# Side-chain preferences at a nanobody interface with a UPF0102 protein

The target was the UPF0102 protein DCZ12_08750 from a Gammaproteobacteria bacterium. The site was the face of one helix, together with the strands and loops beside it, and the binder was a 114-residue nanobody.

Target sequence: MLKAKTTTIGKQAEKVALHYLTQQGLTLESQNFHSRWGEIDLIMRDHNATLIFVEVRSRKKSRYGNAASSVNITKQQKLIKTALVYLQKFKSPPNTRFDVIAIDHHTGDDLNAHIQWIQNAFESQG

Starting nanobody: QVQLVETGGGLVQPGGSLRLSCTASGFSSSMGVTTWYRQAPGKQRELVAVIFSANNDTNYTDSVRGRFTISRDNTKNMVYLQMNSLKPEDTAVYYCNVFGRGSWGQGTQVTVSS

The predicted pose of the binder on its target:
């Protein structure tokens, strides 16, 4: 029961994020790409052919917190490892970046959820 | 732009060892997250090893775990791949790459043959 609820909420958040990013002019390249290290929620491409690896974060808004905009170091490394697996197929590696879509919502699961798009949420160097 | 040069390949007998070097040069010297890939004839390029400069965390594909070691020398801005207990299956062109950079070097050939 709890597992199914969480999966349903997570899939809804991904649909909201995908719709939002598409409206911003990005195109979907891949969704829910898995490796043994983890999963990347959305892989998008902008008009300059940059691959954008997107982590979707969602939680119920509360007085003490909201969907965190930052991704901890352990998660960052898992996302980078998974991105590296994805990139194996390219003869010439494209430019890449990592973005976060943070979705804070109140009761209900409407499309009026507060969406924050954090571009270049973390860098693989520096 | 980061320019990468791979060196240290060669011909070696099964069970032998080689150390590959990856040198970053040019106007940006950061090696951030550095990877080694390899490509055998007729095969797709595959990930071999990764090192994260922030905490020196490393990871390896299963086929090389325990035999290969990726490391970095922060003072020389170099990344190494120590390859021990080499097998014919390790024969490939080896490439280093800095994640987020858009170019591949020429690679260095490793041939494991009796």
């Amino acid at each position: 029961m709890l597992k199914a609820k969480t999966t349903t909420i997570g899939k809804q958040a991904e649909k909201v994020a995908l719709h939002y990013l598409t409206q911003q002019g990005l195109t979907l390249e891949s969704q829910n790409f898995h490796s043994r290290w983890g999963e990347i929620d959305l892989i998008m491409r902008d008009h300059n052919a940059t691959l954008i690896f997107v982590e979707v974060r969602s939680r119920k808004k509360s007085r003490y917190g909201n969907a965190a905009s930052s991704v901890n170091i352990t998660k960052q490394q898992k996302l980078i490892k998974t991105a590296l697996v994805y990139l194996q197929k390219f003869k010439s590696p494209p430019n890449t970046r990592f973005d976060v879509i943070a979705i804070d919502h109140h009761t209900g699961d409407d499309l009026n959820a507060h969406i924050q798009w954090i571009q270049n949420a973390f860098e693989s160097q520096g | 732009q980061v320019q990468l040069v791979e060196t240290g390949g060669g011909l070696v007998q099964p069970g032998g060892s080689l150390r590959l070097s990856c040198t970053a040069s040019g106007f940006s010297s950061s090696m951030g997250v550095t990877t080694w890939y390899r490509q055998a004839p007729g095969k797709q390029r595959e990930l071999v090893a990764v090192i994260f400069s922030a905490n020196n965390d490393t990871n390896y594909t299963d086929s090389v775990r325990g035999r290969f070691t990726i490391s970095r020398d922060n003072t020389k801005n170099m990344v190494y791949l120590q390859m021990n207990s080499l097998k014919p299956e390790d024969t490939a062109v080896y490439y280093c790459n800095v994640f987020g950079r858009g170019s591949w070097g020429q690679g260095t050939q490793v041939t494991v043959s009796s």

All structures and binding effects described here were computed rather than measured, and may be mistaken. Numbering is sequential along each chain and follows no antibody scheme. Mutations always refer to the nanobody, and each variant was compared with its parent sequence, the best design up to that point.

In the starting model, the nanobody's F52 (CDR2) lay against target Q77, I80 and K81, and its N55 hydrogen-bonded to Q77. Its F99 (CDR3) met a hydrophobic patch formed by target F53, I80, A83, L84 and F98. Nanobody T35 and V50 also rested on target L84.

## The helix face and the adjoining patch

Predicted binding by the S28Q+F52R+F99S variant trailed far behind that of the parent sequence. S28, in CDR1, had made no stable contact, but the other mutations replaced the aromatic rings on the helix and the patch with a charged side chain and a small polar one. No reliable pose emerged. Lost nonpolar contact was a plausible cause, although the mutations could not be separated.

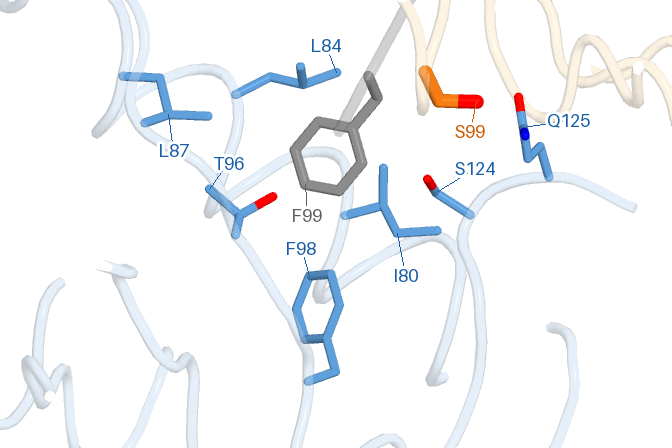
F99S near target I80, L84 and F98, with the variant overlaid on the earlier pose, the old side chain in gray, the new in orange and target residues in blue. Dashes in these pictures mark polar contacts in a single prediction; some don't hold up in repeat predictions, and the text doesn't count them.

S30E+F52I+N55T likely disfavored complex formation. S30 had only grazed the target's C-terminus, whereas F52 and N55 both engaged target Q77. Isoleucine is hydrophobic but lacks a flat ring, and threonine has a shorter polar reach than asparagine. Either could have mattered, but the variant could not be placed with confidence.

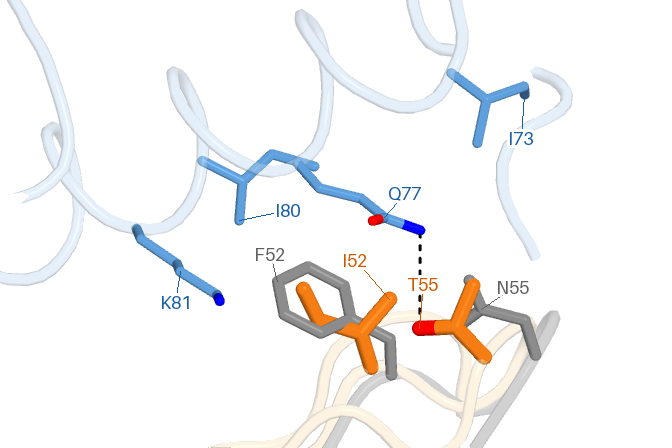
F52I and N55T beside target Q77, I80 and K81.

Notably, F52D+R101Y+G102Y was expected to weaken the complex severely. In CDR3, R101 had lacked a steady partner and G102 had brushed target P93. Aspartate at 52 might in principle have paired with target K81, but it offers little nonpolar surface to I80, and no dependable pose was found. The two bulky tyrosines may have added to the loss.

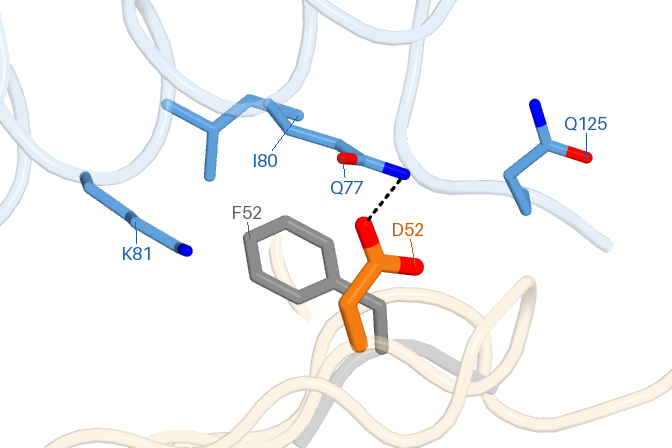
F52D with target Q77, I80 and K81.

## CDR3 and its neighbors

The predicted effect of F99T+G102P was, in essence, to leave binding as it was. The nanobody, however, adopted a different pose. T99 left the hydrophobic patch to lie against target L111 and hydrogen-bond to its backbone, while P102 rested on target A113 and H114. The result therefore did not show that threonine could replace phenylalanine at the original site, and the parent sequence was retained.

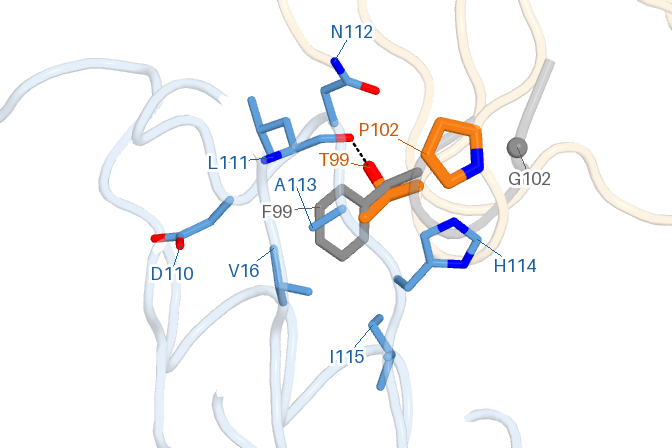
F99T and G102P near target L111, A113 and H114, with the old binder overlaid on the new pose.

The N59L+G102R variant was modelled as a weaker binder than the parent sequence. N59, in CDR2, had lightly touched target R36, W37 and K81, and G102 had skimmed target P93. Leucine cannot hydrogen-bond through its side chain, and arginine adds bulk while restricting the backbone more than glycine does. With no credible pose, such faint original contacts did little to explain the decline.

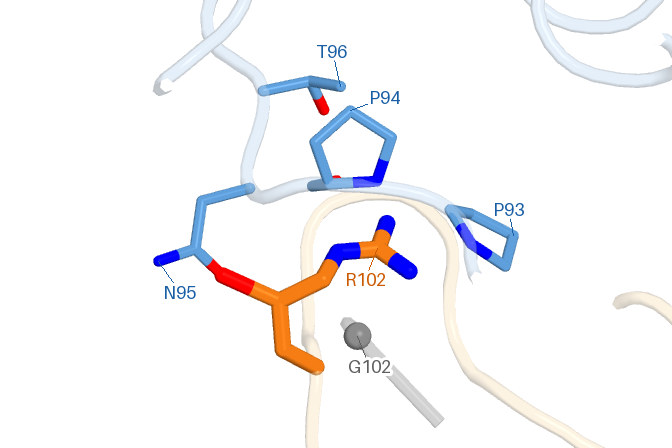
G102R beside target P93, P94, N95 and T96.

Computed binding by the F52L+G100A+R101E variant fell short of that of the parent sequence. Leucine, like isoleucine, may have covered target Q77, I80 and K81 less well than the ring did. However, the variant also added a methyl group at G100, which had just reached target T96, and reversed the charge at 101. Its pose was uncertain, as was the share of each mutation.

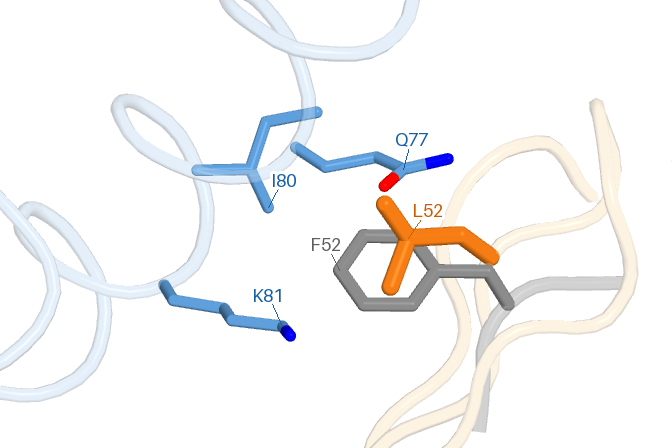
F52L with target Q77, I80 and K81.

## CDR2 along the polar side of the helix

A54R+D57E likely favored complex formation, and this variant became the parent sequence. A54 had made no lasting contact, whereas R54 hydrogen-bonded to target Q76. D57 had only grazed target Q77 and K81, but E57, one methylene longer, formed a hydrogen bond with the first and a salt bridge with the second. The unmutated N59 also gained a hydrogen bond to target K81. Longer polar side chains thus appeared to reach partners on the helix, although neither mutation was tested alone.

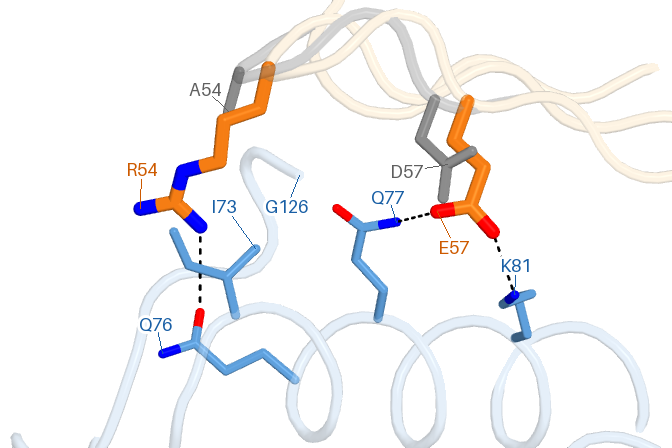
A54R and D57E near target Q76, Q77 and K81.

T35M+E57V+F99N was expected to leave the complex far weaker. Valine could keep neither polar bond of E57, and asparagine placed an amide where F99 had met target A83, L84, L87 and F98. Methionine also demanded more room where T35, in CDR1, met target L84. No pose was trustworthy, and any of the three could have contributed.

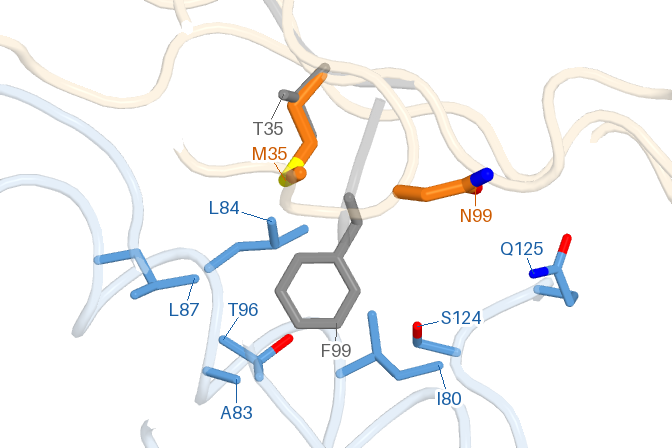
F99N and T35M near target A83, L84 and L87, with the variant overlaid on the earlier pose.

What F52M+E57L did, in the model, was reduce binding sharply. M52 kept the contact with target Q77 but lost those with I80 and K81, and L57 merely brushed Q77, without the hydrogen bond or salt bridge. The backbone of nanobody Y60 also lost its hydrogen bond to target R36. Nanobody R65 no longer lay near the like charge of R36, but this relief evidently did not compensate. The losses suggested that flexible or branched aliphatic groups were poor substitutes for the ring and the acid.

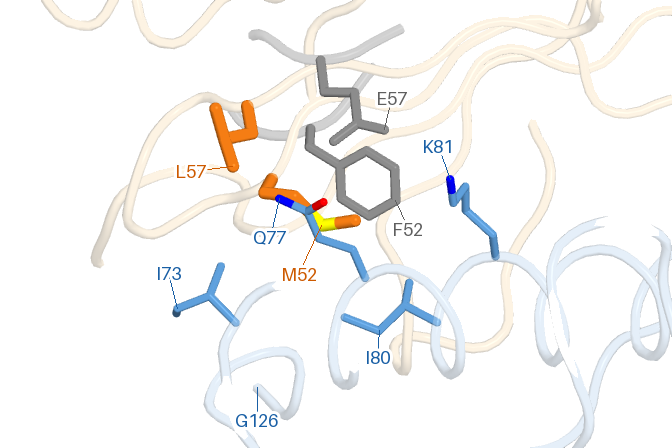
F52M and E57L with target Q77, I80 and K81.

The R54A+E57D+R101K variant was predicted to bind much like the parent sequence, which was kept. It restored the starting residues at 54 and 57. A54 lost the hydrogen bond to target Q76, but D57 now made the salt bridge with target K81, and K101 lightly touched target N95 and E123. Unless the lysine offset a loss, the bond to Q76 and the extra length of glutamate counted for less than the earlier gain had implied.

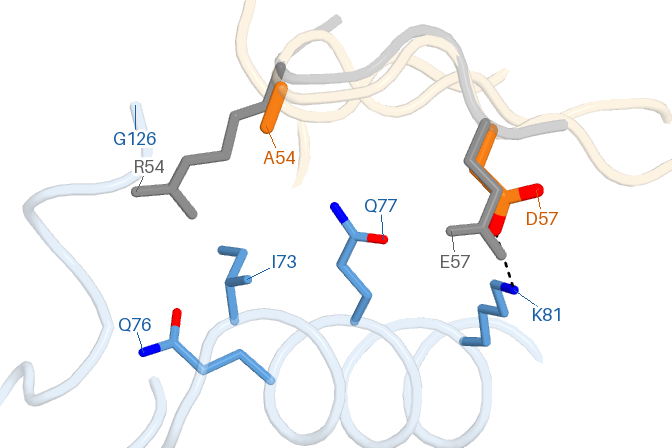
R54A and E57D near target Q76, Q77 and K81.

Modelled binding by the E57D+T58A+R101K variant resembled that of the parent sequence, which again stood. Here D57 only skimmed target Q77 and K81, and position 58 had no stable contact before or after. K101 grazed target N95, to which the backbone of G102 gained a hydrogen bond, while F99 lost contact with target S124. Either acid seemed acceptable at 57, even without a persistent salt bridge.

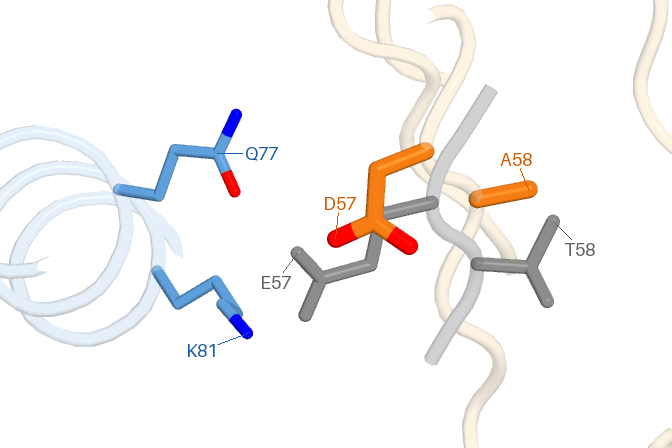
E57D and T58A with target Q77 and K81.

R54T+E57Y likely disfavored complex formation to a large degree. The variant gave up the side chains that had bonded to target Q76, Q77 and K81, and it had no convincing pose. Because the arginine had already been removed without evident cost, suspicion fell more on the bulky, uncharged tyrosine beside K81, though threonine could not be cleared.

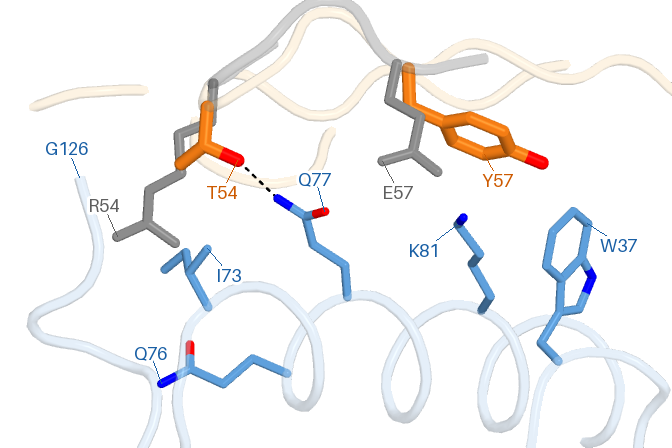
R54T and E57Y near target Q76, Q77 and K81.

## The rim and center of the hydrophobic surface

S28T+R54L+T58A was expected to strengthen the complex, and all three mutations were carried forward. Positions 28 and 58 remained without steady contacts. L54 exchanged the hydrogen bond to target Q76 for packing against target I73, a natural partner for leucine. The backbones of nanobody G100 and G102 gained hydrogen bonds to target T96 and N95, respectively, while E57 lost its bond to target Q77 and F99 lost contact with target L87 and S124. The new nonpolar contact offered the most direct explanation, but it was not isolated.

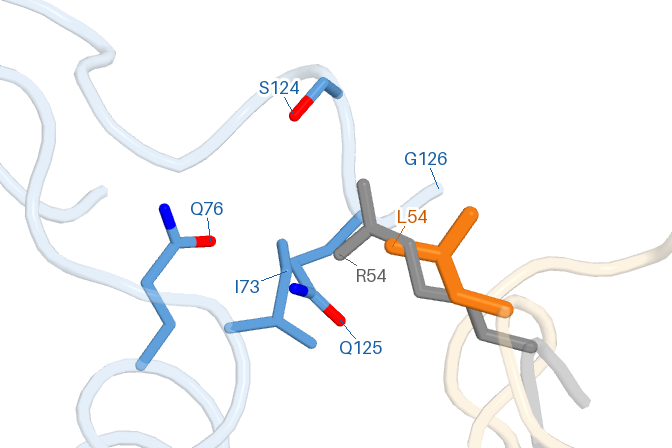
R54L beside target I73 and Q76.

The computed effect of T35W+N55S was a large drop in binding. S55 preserved the hydrogen bond to target Q77, and W35 lay against target L84 and L87, where threonine had by then only grazed L84. Elsewhere, nanobody R45 gained contact with target K91, but L54 lost target I73, and F99 exchanged target I80 for F53. The large indole may have wedged the partners into a poorer fit despite its own added contacts.

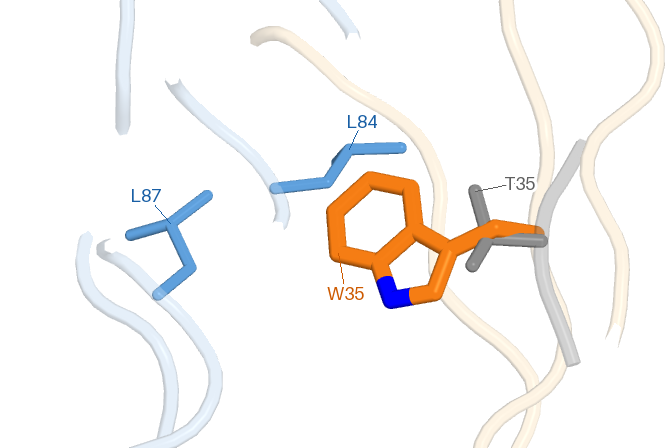
T35W with target L84 and L87.

The F52N+E57L+S103I variant was predicted to be a much weaker binder than the parent sequence. Asparagine removed the ring from target Q77, I80 and K81, and leucine removed the acid near K81, although E57 now touched it only lightly. S103, in CDR3, had scarcely reached target P93. No reliable pose was obtained, but the outcome matched those of earlier variants lacking the ring or the acid.

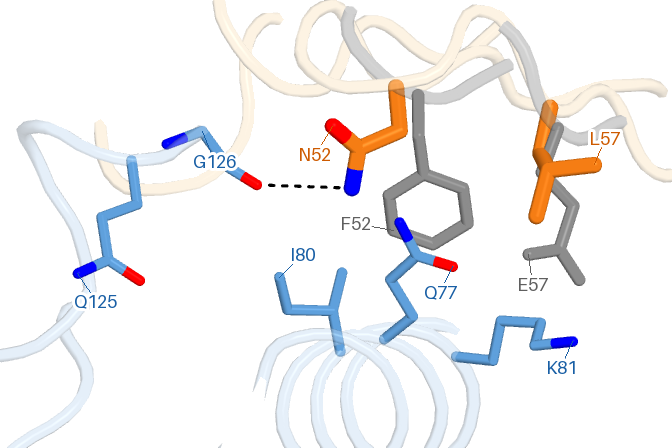
F52N and E57L near target Q77, I80 and K81.

Predicted binding by the F99W+R101K variant surpassed that of the parent sequence, which it replaced. F99 had been resting on target I80, A83 and F98, and W99 kept these contacts while adding F53, L84, T96 and R97. K101 made no steady contact, where arginine had brushed target P93 to N95. In the nanobody framework, Q44 gained target Q88 and K89, and L47 gained target W37, though two CDR3 backbone hydrogen bonds were lost. Since R101K had appeared in two neutral variants, fuller coverage of the patch by the indole was the likelier cause.

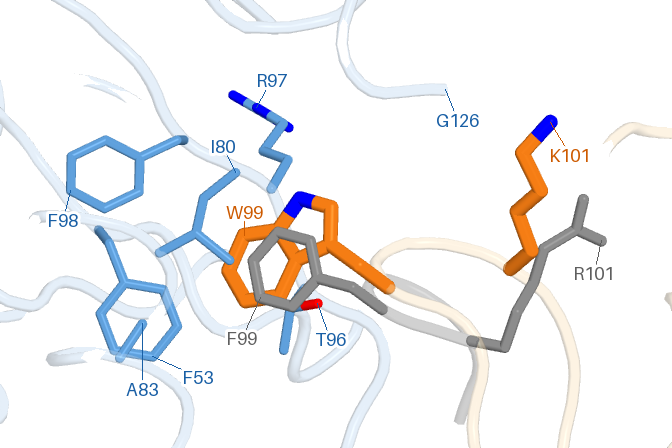
F99W and R101K with target F53, I80, A83, T96, R97 and F98.

L54A+E57D likely disfavored complex formation, and neither mutation was kept. D57 formed a salt bridge with target K81, where E57 had only brushed Q77. A54, however, barely reached target I73, and the backbone of G100 lost a hydrogen bond to target T96. Aspartate had been tolerated before, so the loss of leucine packing seemed the more probable explanation.

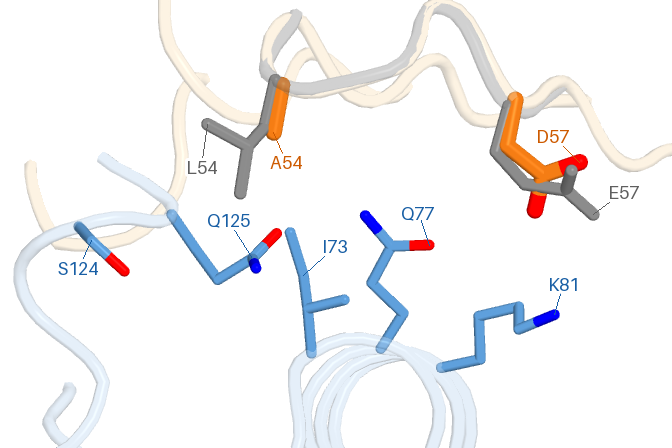
L54A and E57D near target I73, Q77 and K81.

## The interface as a whole

The best design overall was the F99W+R101K variant, which differed from the start by S28T+A54L+D57E+T58A+F99W+R101K. It was predicted to bind far better than the starting nanobody, and its interface was modelled with confidence.

Final nanobody: QVQLVETGGGLVQPGGSLRLSCTASGFTSSMGVTTWYRQAPGKQRELVAVIFSLNNEANYTDSVRGRFTISRDNTKNMVYLQMNSLKPEDTAVYYCNVWGKGSWGQGTQVTVSS

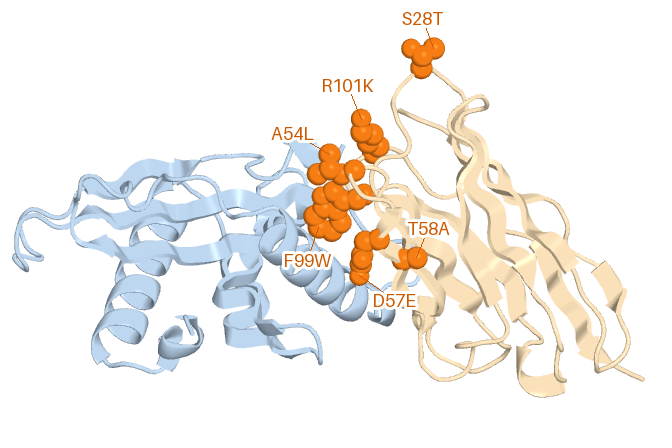
The final complex, with the target in pale blue, the binder in pale orange and side chains that differ from the start as orange spheres.

The predictions favored three nonpolar anchors on the nanobody: tryptophan at 99 in the patch around target F53, I80, A83, L84 and F98, phenylalanine at 52 across target Q77, I80 and K81, and leucine at 54 against target I73. Around them, the final model placed hydrogen bonds from nanobody N55 and N59 to target Q77 and K81. The framework also contributed, with Y37, Q44 and L47 against target Q88, D62 in a salt bridge with target R36, and W104 on target P93.

Because mutations always came in groups, the preferences at single positions remained inferences. Every variant that replaced F52, removed the acid at 57 or enlarged T35 was predicted to bind less well, and small polar residues at 99 accompanied either a large loss or a different pose. The predictions therefore favored keeping aromatic rings at 52 and 99, an aliphatic contact at 54 and either acid at 57, while avoiding bulk at 35, where the nanobody met target L84.